The binder covers a surface of a Mucilaginibacter YhcH/YjgK/YiaL family protein that is made of β-strands and neighbouring loops. It is a nanobody (VHH) of 112 residues, numbered here sequentially along the chain rather than by an antibody scheme. All structures and outcomes are computed, and none has been confirmed by experiment.

Target sequence: MRKTFIYKLACFAILAITANTVFAQKKWTEKTAKAWAEKGEWRNGFKPKLSESVDYLQFAVQYHANKPLWDSVFTYLATTDLQNLPVGTKPISGTNAYGITTDGPLKTFDVSRWEVHEKYIDLQMVIRGKEKMGKMAPPSDAKWATPFNANSDIGFYESSLPGEYFVGDPETLLIFFPKTSHRPAIKTDDGPDRDKKIVVKVKAVPQQ

Starting binder sequence: EVQLVESGGGLVQAGGSLRLSCVASGILVEENPMAWYRQPPGNERDWVATINRYGKNYADSVKGRFTVSRDNAKNTLYLQMNSLEPEDTATYYCWDFPSGIWGQGTLVTVSS

The two are predicted to dock like this:
């Protein structure tokens, strides 16, 4: 009786967990996630477009895993006077989202570094000016310049791989999910030497 | 392991001042965005102030009265509270944004 009850309880819990996992995986494909992102149901009045760099599948999964959090973040971005937002860090939604506002010089390519996070998703929203941002999956043999520190949710590494580069501006949102490397705040060839930006940190819901 | 230890709370008369301290270990206060929050009796925790390498930010209710600061050599975060009012009565918490760790809190009671 105890073994049968434990098996039934474990089967119920496993089925509930696997059903949620299987449902999330089956619900979203690259194609359906892109279609969802283009419909804009996530926007809450936020108007900038998504960069072509955005992983639509991760976005769809993460948004639906915690819709109230994402709705609060996009409502904040849509309704806040970003042009006059002071530099520094402010909470956005409880302890699960916060914004870091900067207004300062951009880096040259040669001094920029690859960084990675594991706990938080980066929303990179340029308020004024523009910047170049790199993206890549970290290679398995990356040489750490600064080893990943779970307490700071950041690591820095070097790679001989070039990565892919995208432009952020006031009309384009970039999103970098955990374990995807990014290389932000790089001067563009034709842009200013400075920009104003908010980076919104959104607590990721663990997947897989 | 991250630990945050607050101190400096106590009973103070309205109009008085207190300085709170938060000693950190496992992180560097100079590198992480960190905050003070407070929880009034029977209420939710409210954001008070944040400091990071780019600047300091304050809730409207404390602007001009409270100052957040840090001593990097002591790895310590401070909250200087001036012109205290009875509505400032709360347990004050240190918070580290990246790690998501709270301190244990320190009680401030402002008597009229």
């Amino acid at each position: 009786m105890r073994k049968t009850f434990i098996y039934k309880l474990a089967c119920f819990a496993i089925l509930a967990i696997t059903a949620n996992t299987v449902f999330a995986q089956k619900k979203w494909t690259e194609k359906t996630a892109k279609a969802w992102a283009e419909k804009g149901e996530w926007r809450n009045g936020f108007k900038p477009k998504l960069s072509e760099s955005v992983d639509y599948l991760q976005f769809a999964v993460q948004y639906h895993a915690n819709k109230p959090l994402w709705d609060s973040v996009f409502t904040y971005l849509a309704t806040t006077d970003l042009q006059n937002l002071p530099v520094g860090t402010k909470p956005i939604s409880g302890t699960n989202a916060y914004g870091i506002t900067t207004d300062g010089p951009l880096k040259t390519f040669d001094v920029s570094r690859w960084e990675v996070h594991e706990k938080y998703i980066d929303l990179q929203m340029v308020i004024r000016g523009k910047e170049k941002m790199g993206k890549m999956a970290p290679p398995s043999d990356a040489k750490w310049a600064t080893p990943f520190n779970a307490n700071s949710d950041i690591g820095f590494y070097e790679s001989s791989l070039p990565g892919e580069y995208f432009v952020g501006d006031p009309e384009t949102l970039l999103i970098f999910f955990p374990k995807t490397s990014h290389r932000p705040a790089i001067k563009t060839d034709d842009g200013p030497d400075r920009d104003k930006k908010i980076v919104v940190k959104v607590k990721a819901v663990p997947q897989q | 392991e991250v630990q945050l230890v607050e101190s400096g709370g106590g009973l103070v008369q309205a109009g008085g001042s207190l300085r709170l301290s938060c000693v950190a270990s496992g992180i560097l206060v100079e590198e992480n965005p960190m905050a003070w929050y407070r929880q009034p009796p029977g209420n939710e925790r409210d954001w008070v102030a944040t400091i990071n390498r780019y600047g300091k930010n304050y809730a409207d209710s404390v602007k001009g009265r409270f100052t957040v600061s840090r001593d990097n050599a002591k790895n310590t975060l401070y909250l200087q509270m001036n012109s205290l009012e009875p509505e400032d009565t709360a347990t004050y918490y240190c918070w580290d944004f990246p790690s998501g760790i709270w301190g244990q809190g320190t009680l401030v009671t402002v008597s009229s």

In the starting model, the binder's CDR2 lies along target residues Val87 to Lys90, and CDR1 reaches target Asn151 and Ser152. CDR3 meets several target residues, including Thr95, Tyr98 and Tyr120. Each candidate is made from the incumbent, the best design so far, and compared with it.

The first candidate carries G55A, at a CDR2 glycine that only grazes target Gly88. The predicted consequence is enhanced binding, and it becomes the incumbent. Ala55 rests against target Val87, so the added methyl group probably supplies a small hydrophobic contact that glycine cannot make.

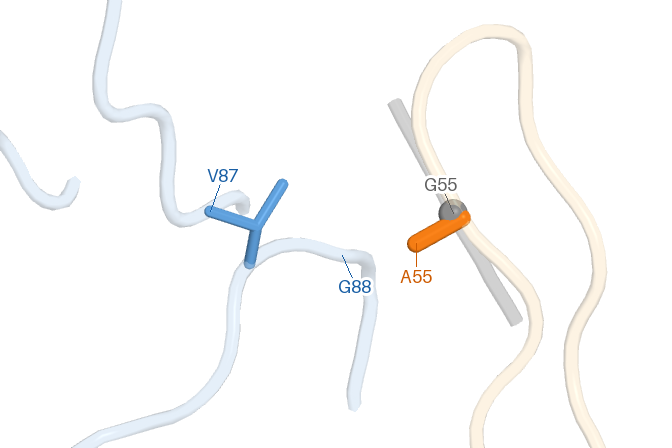
G55A beside target Val87 and Gly88, with the old side chain in gray, the new one in orange and target residues in blue. In every panel, a dashed line is a polar contact in that particular model; the text follows the consensus of the predictions, so the two can differ.

P98N replaces a CDR3 proline that lies against target Ser152. Set against the incumbent, this variant is predicted to be a far weaker binder and is discarded. The model cannot place it reliably on the target, so its contacts are unknown. The proline ring restricts the backbone and may help hold CDR3 in shape.

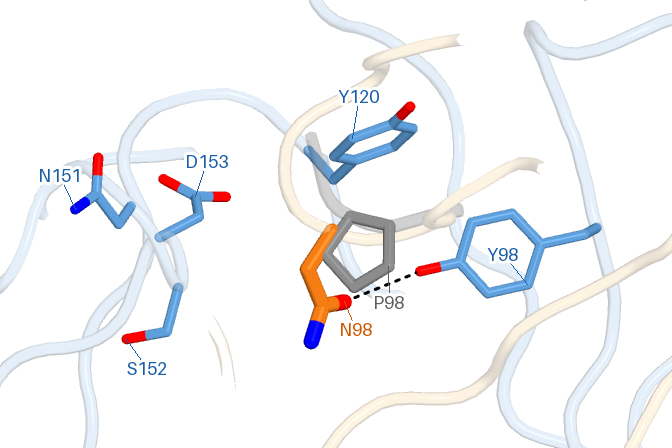
P98N with target Tyr98, Tyr120 and Asn151 to Asp153.

A55N puts a larger, polar side chain where binder Ala55 touches target Val87. Predicted affinity falls, and alanine stays. Asn55 contacts target Val87 and Gly88, but the adjacent binder Tyr54 loses target Thr102, suggesting that the amide is accommodated at the expense of its neighbour.

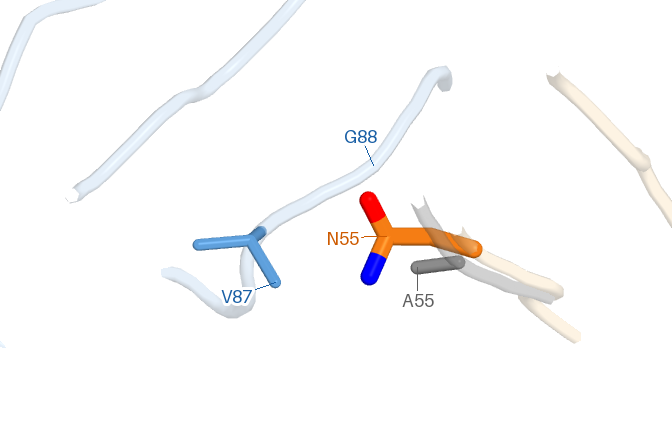
A55N with target Val87 and Gly88.

T50L alters a CDR2 threonine that sits against target Thr89 and hydrogen-bonds to its backbone. Computed affinity turns out much lower, and Thr50 is retained. No dependable model of the complex emerges. Leucine is bulkier and lacks the hydroxyl, either of which could spoil a close fit against the strand.

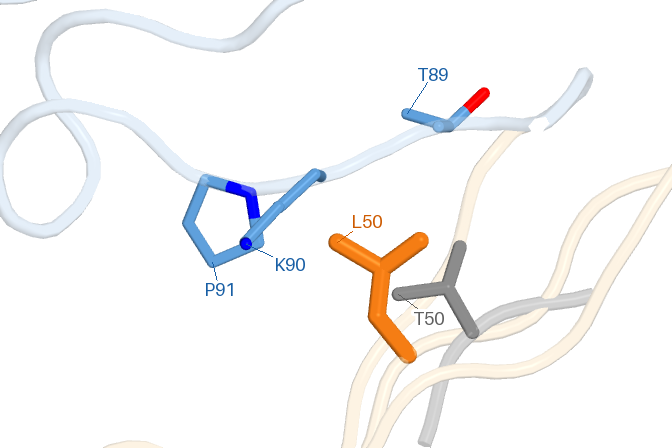
T50L with target Thr89, Lys90 and Pro91.

P33N changes a CDR1 proline that also touches target Thr89. The replacement has essentially no effect on predicted binding and is not kept. Asn33 preserves the contact and adds a hydrogen bond to Thr89. Elsewhere, binder Ser99 gains a backbone hydrogen bond with target Asn151, while binder Asn32 loses its bond to target Ser152. These changes may offset one another.

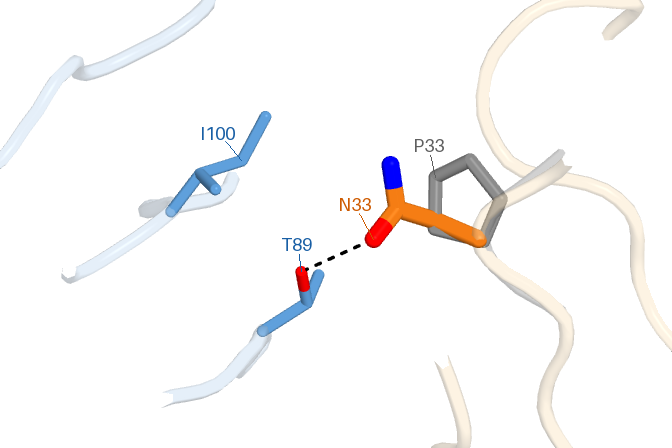
P33N with target Thr89 and Ile100.

The binder is next changed by A55V, which enlarges the side chain facing target Val87. Severe impairment of binding is predicted, so Ala55 remains. Val55 still meets Val87, but binder Tyr54 loses target Thr102 and binder Asn57 loses target Lys90. A side chain that branches so near the backbone probably disturbs the CDR2 turn.

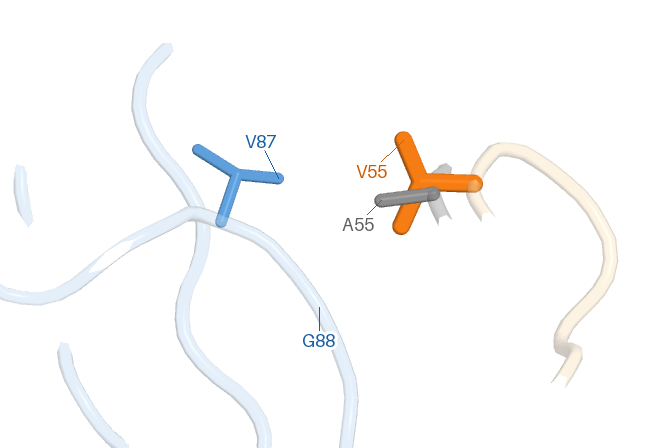
A55V with target Val87 and Gly88.

G26R adds a long, positively charged side chain to a CDR1 glycine whose backbone hydrogen-bonds to target Asn151. The variant is modelled as about equivalent to the incumbent, which stands. Arg26 makes the same bond and nothing more, consistent with a contact that needs only the main chain.

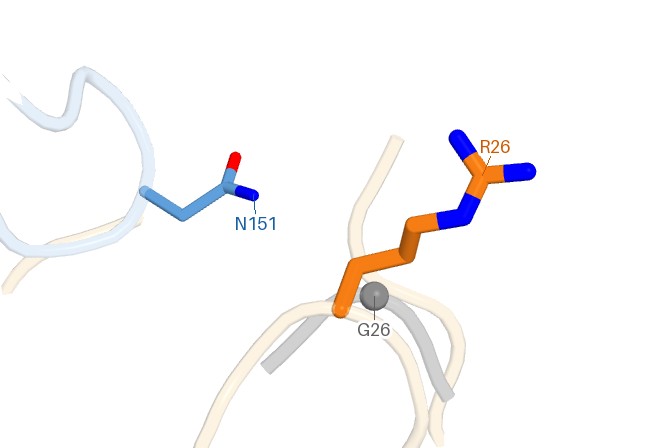
G26R with target Asn151.

G26A+W95K alters that same glycine, bonded to target Asn151, together with the CDR3 tryptophan that leans on target Thr95. Predicted affinity drops, and neither replacement is kept. Ala26 retains the backbone bond and Lys95 still touches Thr95, so the contacts do not explain the loss. A flexible, charged lysine may be a poor substitute for a broad aromatic ring, but the two effects are not separated.

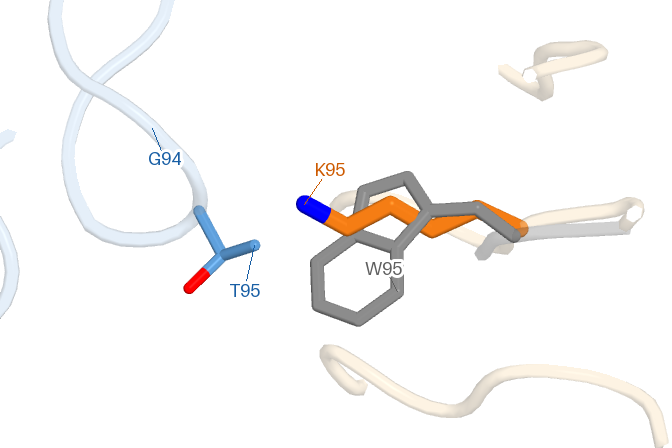
W95K with target Gly94 and Thr95.

G26Y places an aromatic ring on the binder glycine that bonds to target Asn151. Computed affinity proves about the same, and the incumbent is retained. Tyr26 keeps the backbone hydrogen bond, and its ring apparently finds no partner on the target.

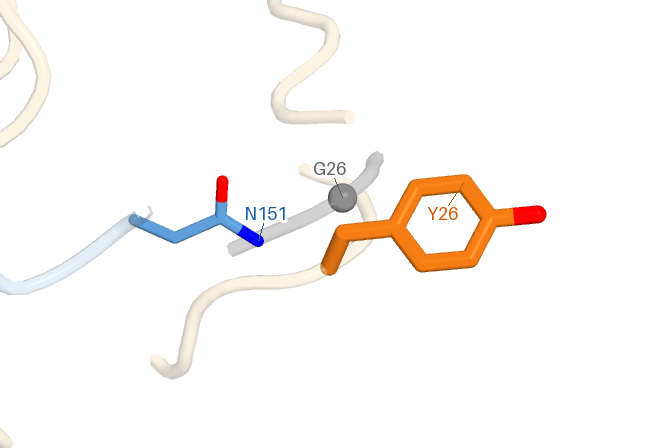
G26Y with target Asn151.

N52D converts a CDR2 amide, hydrogen-bonded to target Thr89, into a carboxylate of similar size. This improves predicted binding, and the incumbent now carries G55A+N52D. Asp52 keeps the bond to Thr89, adds one to its backbone and fits against target Gly88. Binder Asn57 gives up its own contact with Gly88 and its bond to the Thr89 backbone. Aspartate, a strong hydrogen-bond acceptor, may hold this part of the strand better than Asn57 does.

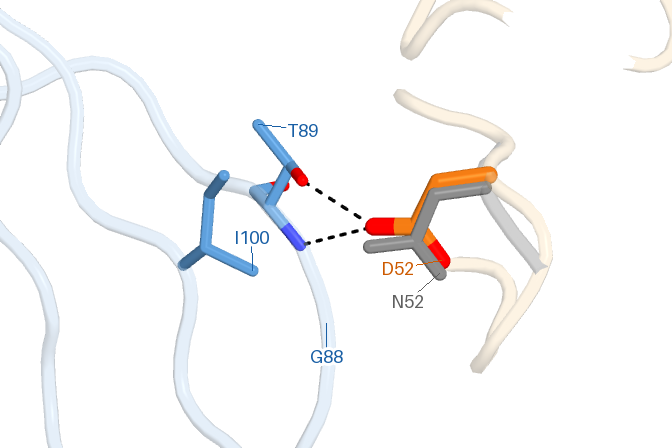
N52D with target Gly88, Thr89 and Ile100.

N57E+W95Q replaces binder Asn57, which bonds to the backbone of target Val87 and touches target Lys90, and binder Trp95, which rests on target Thr95. The expected result is greatly impaired binding, and the pair is dropped. Glu57 touches target Pro86 and Lys90 but loses the backbone bond and forms no salt bridge. Gln95 still meets Thr95, and binder Asp52 gains packing against target Thr89. The lost hydrogen bond, the lost aromatic surface or both could be responsible.

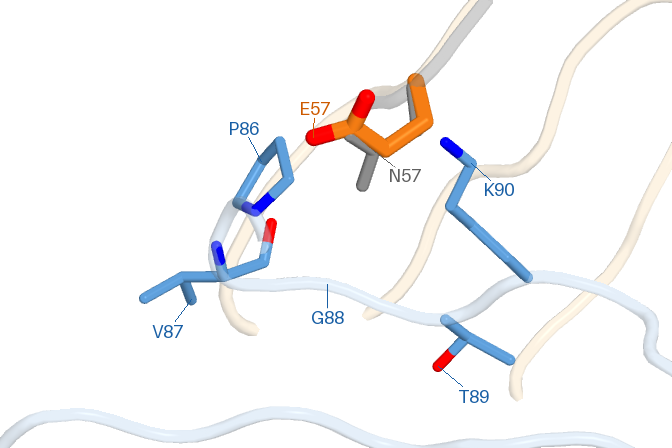
N57E with target residues Pro86 to Lys90.

T50F+F97M changes binder Thr50, which touches target Thr89 and bonds to its backbone, along with Phe97 in CDR3. The phenylalanine nestles among target Thr89, Pro91 and Tyr98, and its backbone bonds to target Tyr120. Compared with the incumbent, the variant is a much weaker binder in the prediction and is set aside. Phe50 now contacts target Thr89, Lys90, Pro91 and Tyr98, whereas Met97 keeps only Tyr98 and the Tyr120 bond. Binder Tyr37 reaches target Thr95, but the hydrogen bonds from position 50 to Thr89 and from binder Asn32 to target Ser152 disappear. A ring reaching the same patch from another position seems not to reproduce the original fit, although neither replacement can be blamed alone.

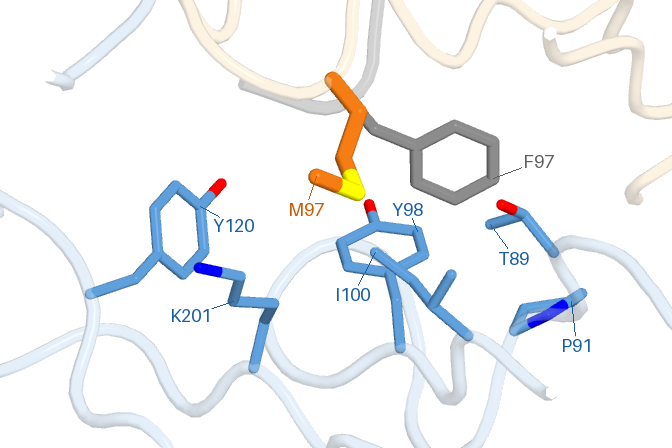
F97M with target Thr89, Pro91, Tyr98, Ile100, Tyr120 and Lys201.

G26N introduces a small polar side chain at the binder glycine bonded to target Asn151. Predicted affinity stays roughly level, and the replacement is not adopted. Asn26 makes only the existing backbone bond, so its amide appears to add nothing.

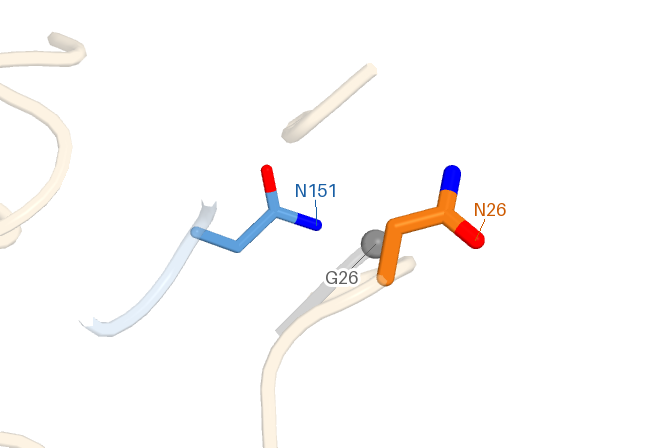
G26N with target Asn151.

G26L gives the same glycine, still bonded to target Asn151, an aliphatic side chain. Modelled affinity comes out essentially unchanged, and glycine stays. Leu26 preserves the backbone bond. Since arginine, tyrosine, asparagine and leucine all behave alike, the side chain here probably points away from the target.

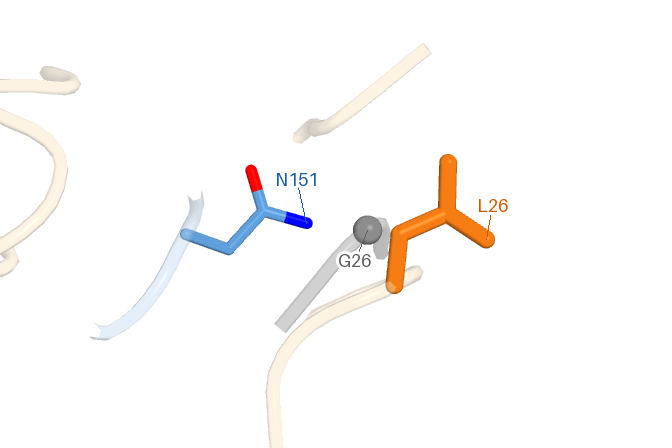
G26L with target Asn151.

F97V shrinks the binder residue that lies against target Thr89, Pro91 and Tyr98 and bonds through its backbone to target Tyr120. The replacement weakens predicted binding, so Phe97 is kept. Val97 reaches only Tyr98, and the Tyr120 bond is gone. Binder Thr50 also loses its bond to the Thr89 backbone, while binder Tyr37 gains contact with target Thr95. Valine is probably too short to span the patch that the ring covers.

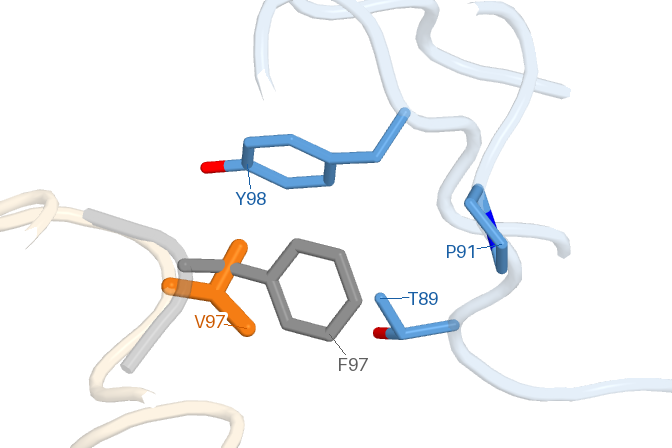
F97V with target Thr89, Pro91 and Tyr98.

A55V recurs, now alongside binder Asp52, at the alanine touching target Val87. A large loss of binding is predicted, and the incumbent stands. Val55 keeps its contact, but binder Asp52 shifts its packing from target Gly88 to Thr89, and binder Tyr54 loses target Val87 and Ile100. In both backgrounds valine appears to displace its neighbours, which suggests that this site has room for little more than a methyl group.

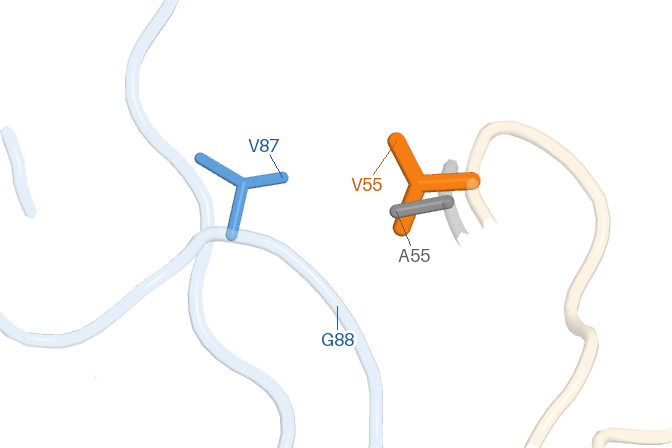
A55V with target Val87 and Gly88.

S99A+G100E changes adjacent CDR3 residues. Ser99 only brushes target Lys119 and Asn151, and Gly100 has no consistent contact with the target. Set against the incumbent, the variant is predicted to be a stronger binder, and both replacements are carried forward. Ala99 lies against target Asn151 and shares a backbone-to-backbone hydrogen bond with it. Glu100 forms salt bridges with target Lys119 and Lys203, hydrogen-bonds to target Tyr120 and packs against Tyr120 and Lys203.

The surrounding contacts also rearrange. Binder Pro98 gains a backbone bond to target Lys119, and binder Asn32 settles against target Ser152. Binder Val2 and Gly26 release target Asn151, and binder Phe97 loses its bond to target Tyr120. Charge pairing with the lysines is a plausible source of the gain, but neither replacement is tested alone, so the credit belongs to the pair.

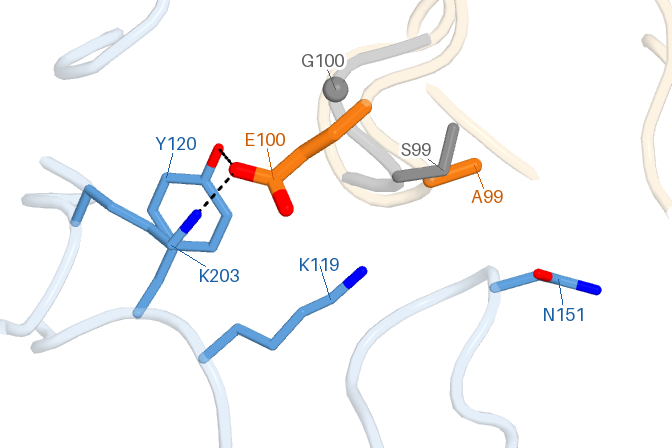
S99A+G100E with target Lys119, Tyr120, Asn151 and Lys203.

The best design overall is G55A+N52D+S99A+G100E. It is predicted to bind far better than the starting nanobody, and its interface is modelled with confidence.

Final binder sequence: EVQLVESGGGLVQAGGSLRLSCVASGILVEENPMAWYRQPPGNERDWVATIDRYAKNYADSVKGRFTVSRDNAKNTLYLQMNSLEPEDTATYYCWDFPAEIWGQGTLVTVSS

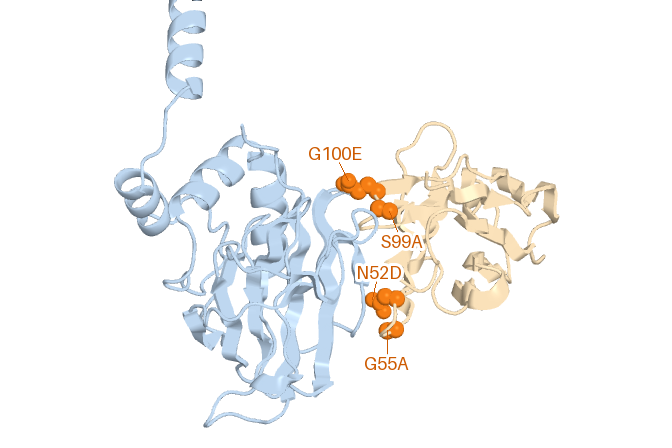
The whole final complex, with the target in pale blue, the binder in pale orange and side chains that differ from the start as orange spheres.

The predictions favor a binder that fits closely along target Val87 to Lys90 using compact CDR2 side chains: threonine at 50, aspartate at 52 to accept hydrogen bonds from target Thr89, and alanine at 55 against target Val87. In CDR3 they favor phenylalanine at 97 across target Thr89, Pro91 and Tyr98, followed by proline at 98. Binder Ala99 and Glu100 are favored together, with the alanine beside target Asn151 and the carboxylate near target Lys119, Tyr120 and Lys203. Binder Trp47, Tyr54 and Trp102 supply further aromatic contacts but are never varied.

The predictions disfavor asparagine or valine at binder position 55, leucine at 50, valine at 97 and asparagine at 98. Binder Asn57 and Trp95 seem worth keeping, although that evidence comes only from paired replacements. Position 26 tolerates varied side chains and position 33 accepts asparagine, with no predicted benefit in either case. On this surface, added bulk that costs neighbouring contacts is best avoided, and the modelled gains come with snug packing, well-placed hydrogen bonds and complementary charge.